# A nanobody against a Pasteurellaceae DUF3077 protein

A cysteine, the only one in the target, lay on a strand at the binding site, among further strand, loop and helix residues. The target was a DUF3077 domain-containing protein from Pasteurellaceae, and the binder was a nanobody. All structures and binding effects here were model predictions, and experiments might disagree.

Target sequence: MTNQIPTHCALSLKNTGKLNSAIERAKAILTLIRNDGADSENLENGAFYTSEDVIRTALGVASDLLEQAEQSSKVDFYLTREGKGNE

Starting nanobody, numbered sequentially rather than by an antibody scheme: EVQLVESGGGLVQPGGSLRLSCAASGSISSILLMAWYRQAPGKGRELVAGITSFGGAGYADSVKGRFTISRDNAKNTLYLQMNSLRPEDTAVYYCAFSKIFIISEETADYWGQGTLVTVSS

At the outset, the binder's CDR3 made backbone hydrogen bonds with that cysteine, Cys9, and with Leu11. Its framework met the target's Ile5 through Cys9, and Phe77, while CDR2 reached Leu19, Ile23 and Ser73. Each mutant was built on, and compared with, the best so far: the working design.

## Alanine 57 to threonine

Introducing this CDR2 replacement was predicted to weaken binding greatly. Ala57 had only grazed the target's Val75, and the mutant had no reliable pose. So faint a contact did not explain the loss.

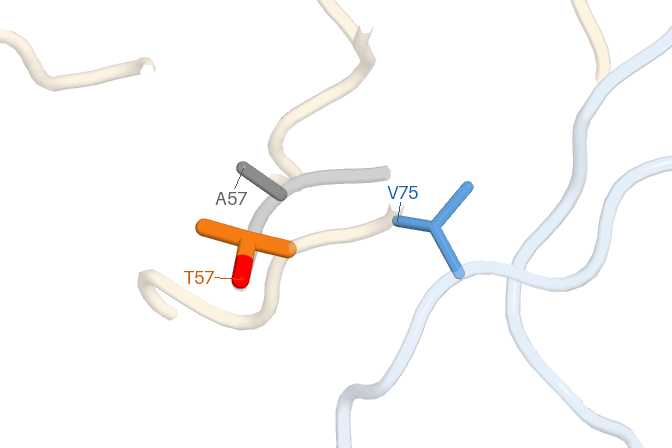
Alanine 57 to threonine near Val75, with the old side chain gray, the new one orange and target residues blue. In every panel, a dashed line is a polar contact in that particular model; the text follows the consensus of the predictions, so the two can differ.

## Leucine 33 to lysine, glycine 50 to alanine

With both replacements made, predicted binding went far down, and no pose was trustworthy. Leu33, in CDR1, had rested on the target's Cys9, while Gly50, in CDR2, brushed Cys9, Val75 and Phe77. A charge may have suited that greasy patch poorly.

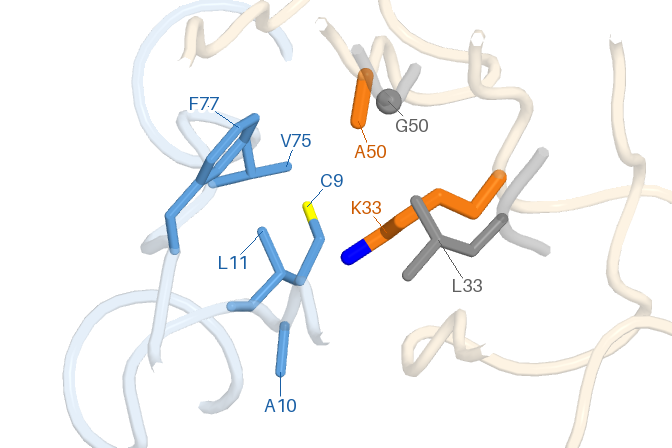
Leucine 33 to lysine and glycine 50 to alanine, near Cys9, Val75 and Phe77.

## Glycine 56 to leucine, isoleucine 103 to tyrosine

When these went in, predicted affinity fell sharply, leaving no dependable pose. The backbones of Gly56 in CDR2 and Ile103 in CDR3 had hydrogen-bonded to the target's Ser73 and Cys9, respectively. Added bulk could have disturbed either bond.

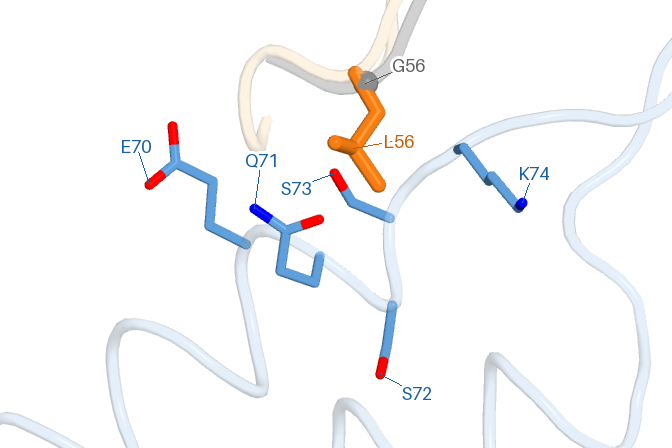
Glycine 56 to leucine, laid onto the earlier pose, near Glu70, Ser73 and Lys74.

## Leucine 33 to phenylalanine, tyrosine 59 to isoleucine

For this mutant, computed affinity declined steeply, and its placement was uncertain. A rigid ring may have fitted the target's Cys9 less well than leucine had. Yet losing CDR2's Tyr59, which skimmed the target's Phe77, could also have mattered.

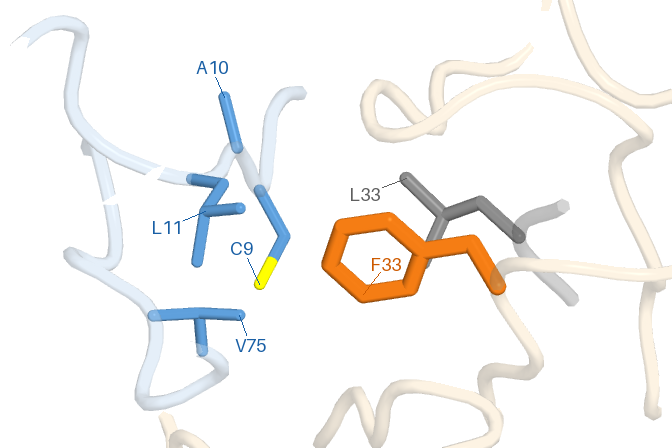
Leucine 33 to phenylalanine, near Cys9, Leu11 and Val75.

## Phenylalanine 101 to leucine, isoleucine 103 to serine

This CDR3 mutant roughly matched the working design in predicted affinity and was not adopted. Both positions kept their backbone bonds, to the target's Leu11 and Cys9, as such bonds need no particular side chain. Leu101 still lay against Leu11 but no longer reached Leu19. Elsewhere, the binder's Ala57 gained a backbone bond with Val75, while its Tyr37 lost a bond to Thr7.

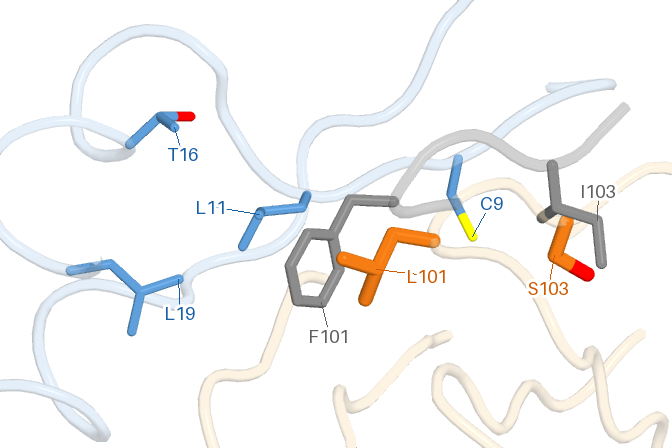
Phenylalanine 101 to leucine and isoleucine 103 to serine, near Cys9, Leu11 and Leu19.

## Phenylalanine 101 to alanine, isoleucine 103 to proline

In this mutant, the modelled interaction was severely weakened, with no credible pose. Alanine offered little to cover the target's Leu11 and Leu19, and proline lacks the amide hydrogen used in strand pairing. Either might have loosened CDR3.

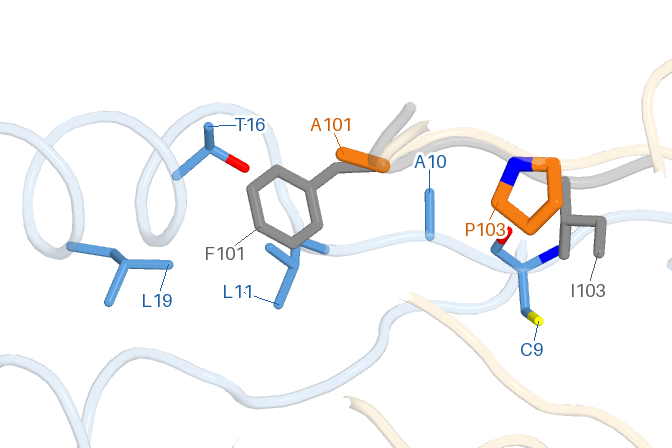
Phenylalanine 101 to alanine and isoleucine 103 to proline, near Cys9, Leu11 and Leu19.

## Alanine 57 to threonine, glycine 58 to serine

Introducing this CDR2 pair improved predicted binding, and both entered the working design. Gly58 had hardly met the target's Val75 and Phe77. Ser58 packed against both and hydrogen-bonded to Val75's backbone, and the binder's Leu33 now reached Val75 too. Thr57 merely grazed Lys74 and had fared badly alone, so serine probably made the difference, though it was never tried by itself.

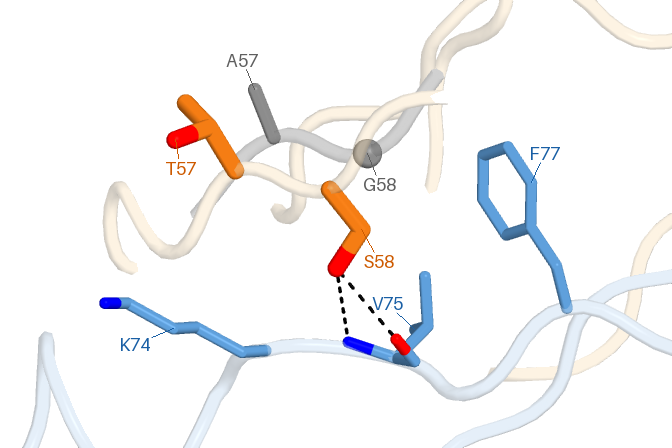
Glycine 58 to serine and alanine 57 to threonine, near Lys74, Val75 and Phe77.

## Glycine 55 to arginine, tyrosine 59 to proline

With these CDR2 replacements made, predicted binding went down. Arg55, like glycine, only brushed the target's Glu70 and Ser73. Pro59 gained a backbone bond to the target's Tyr78, but the binder's Leu47 and Ser58 left Phe77, and Leu33 left Val75. The new contacts apparently did not repay that lost packing.

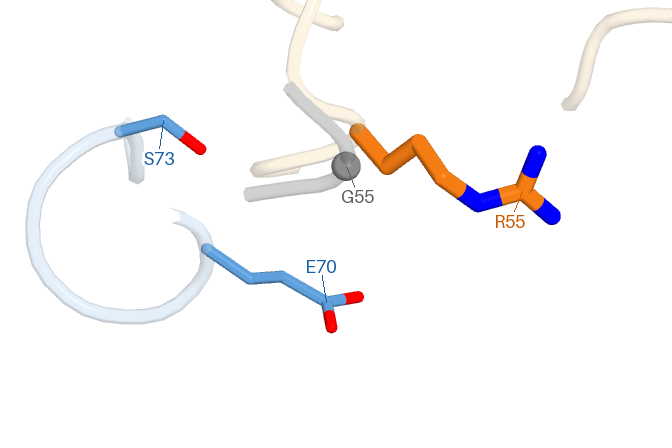
Glycine 55 to arginine, near Glu70 and Ser73.

## Serine 58 to glycine, phenylalanine 101 to glycine

When these went in, expected affinity fell a long way, and no pose was convincing. One removed the side chain on the target's Val75 and Phe77, the other the ring on Leu11 and Leu19. Their shares could not be separated.

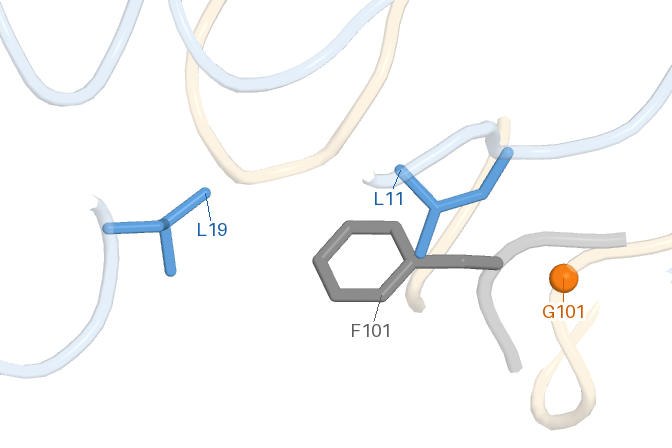
Phenylalanine 101 to glycine, near Leu11 and Leu19.

## Glycine 50 to threonine

For this single CDR2 replacement, predicted affinity improved, and it joined the working design. Gly50 had scarcely reached the target's Phe77, whereas Thr50 nestled against both Val75 and Phe77. The compact, branched side chain seemed to fill spare room, outweighing the contact that the binder's Leu33 lost with Cys9.

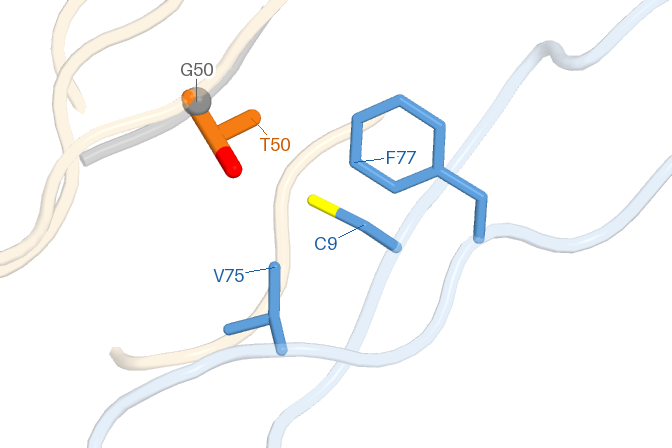
Glycine 50 to threonine, near Cys9, Val75 and Phe77.

## Phenylalanine 101 to threonine

This mutant's computed affinity was far below the working design's, and its pose was unreliable. Phe101 had covered the target's Leu11 and Leu19, and this time it alone changed. Since leucine had been tolerated, and mutants with alanine or glycine had not, the position appeared to need a sizeable hydrophobic side chain.

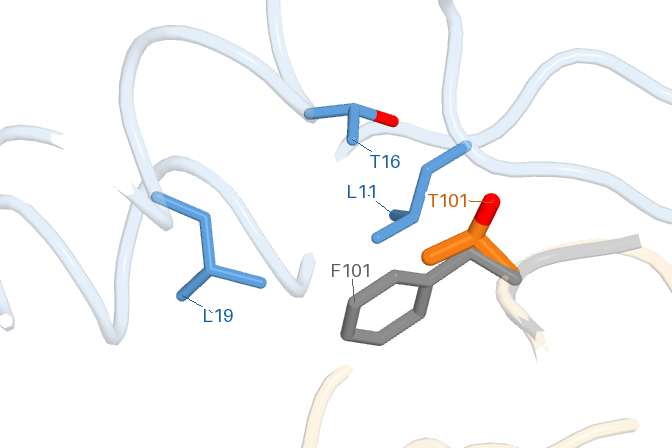
Phenylalanine 101 to threonine, near Leu11, Thr16 and Leu19.

## Leucine 33 to proline, serine 58 to threonine

In this mutant, the predicted interaction was much weakened, with no settled pose. Both original residues had leaned on the target's Val75. Proline may have distorted the binder's backbone, or threonine's extra methyl may have crowded the hydrogen bond to Val75.

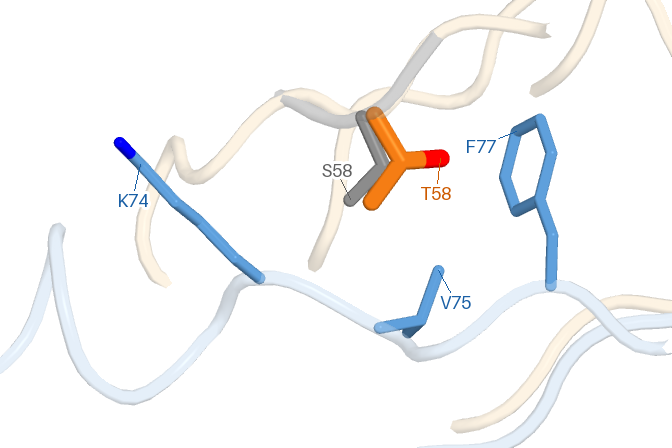
Serine 58 to threonine, laid onto the earlier pose, near Lys74, Val75 and Phe77.

## Glycine 56 to tryptophan, threonine 57 to asparagine

Introducing these two was predicted to weaken binding drastically, and the pose was left in doubt. Gly56 had bonded to the target's Ser73, while Thr57 just brushed Lys74. Tryptophan plausibly overfilled this turn, though asparagine could not be cleared.

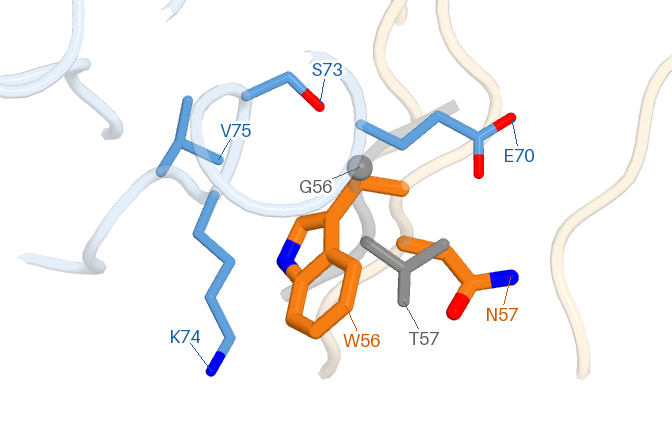
Glycine 56 to tryptophan and threonine 57 to asparagine, near Glu70, Ser73 and Lys74.

## Phenylalanine 54 to leucine, serine 58 to glutamine

With both CDR2 replacements made, modelled binding went down. Leu54 kept the target's Leu19 and Ser73 but fell short of Ile23. Gln58 kept the hydrogen bond and the contact with Phe77 but stopped packing against Val75. Either loss of hydrophobic contact could have contributed.

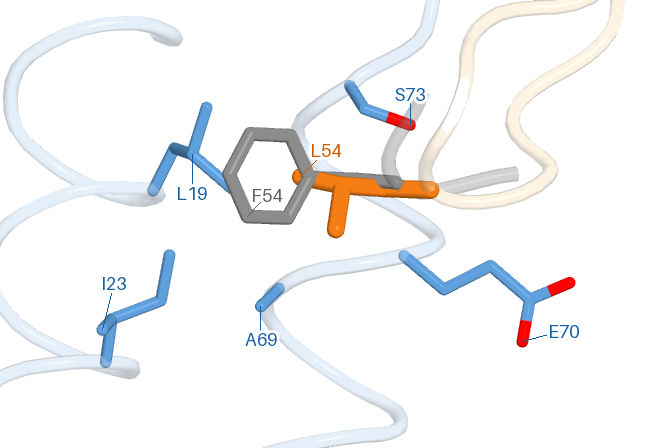
Phenylalanine 54 to leucine, near Leu19, Ile23 and Ser73.

## Leucine 33 to phenylalanine, isoleucine 102 to phenylalanine

When both rings went in, predicted affinity fell heavily, and no pose was secure. Leu33 had sat on the target's Val75, and CDR3's Ile102 on Ala10. Either spot may have lacked room for an aromatic.

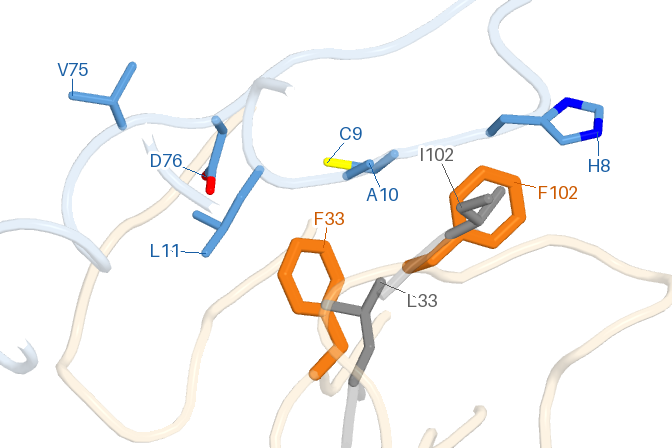
Leucine 33 and isoleucine 102, each to phenylalanine, near Cys9, Ala10 and Val75.

## Glycine 56 to threonine, serine 104 to lysine

For this mutant, computed affinity declined. Thr56 hydrogen-bonded to the target's Ser73 and the backbone of Glu70, and packed against Ser73 and Lys74. In CDR3, Lys104 lay on the target's His8 as serine had. However, the binder's Thr52 lost its packing on Ser73, and Leu47 left His8. With gains and losses mixed, the contacts gave no clear explanation.

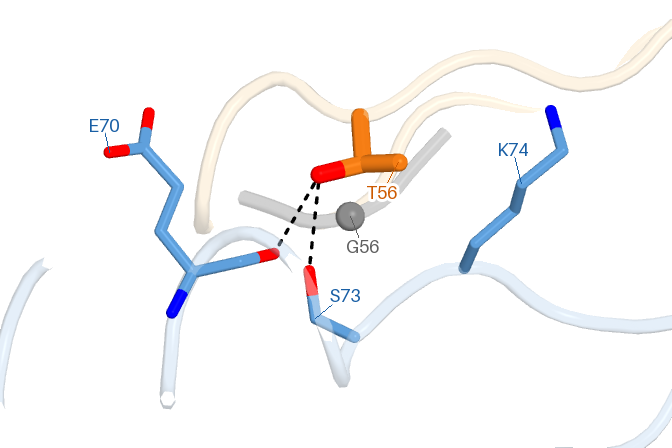
Glycine 56 to threonine, near Glu70, Ser73 and Lys74.

## What this target wanted

The best design carried glycine 50 to threonine, alanine 57 to threonine and glycine 58 to serine. Its predicted binding was far better than the starting nanobody's, with moderate confidence in the interface.

Final sequence: EVQLVESGGGLVQPGGSLRLSCAASGSISSILLMAWYRQAPGKGRELVATITSFGGTSYADSVKGRFTISRDNAKNTLYLQMNSLRPEDTAVYYCAFSKIFIISEETADYWGQGTLVTVSS

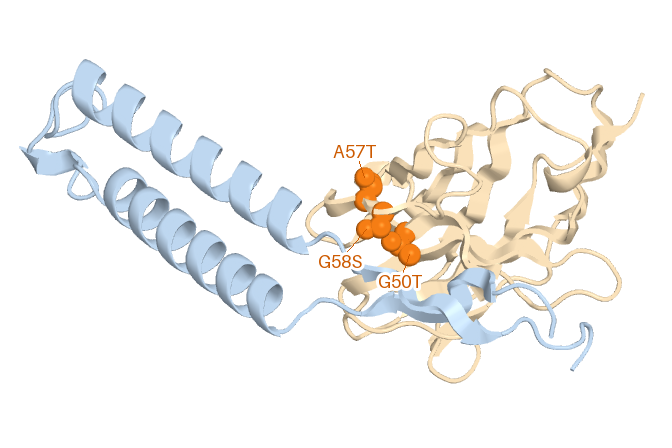
The whole final complex, with the target pale blue, the binder pale orange and the changed side chains as orange spheres.

The predictions favored small side chains against the target's Val75 and Phe77: threonine at binder position 50 for packing, and serine at 58 for packing and a hydrogen bond. They favored a sizeable hydrophobic residue at 101, over Leu11, and apparently phenylalanine at 54, reaching Leu19 and Ile23. Binder positions 101 and 103 also paired with the target's backbone, while framework residues Tyr37, Glu46 and Leu47, never replaced, held the strand leading to Cys9.

The things to avoid were a small residue at 101, threonine at 57 with glycine still at 58 and, more tentatively, proline at 103 or giving up Leu33, Gly56 or Tyr59. Those last cautions came only from paired replacements, so the blame remained uncertain.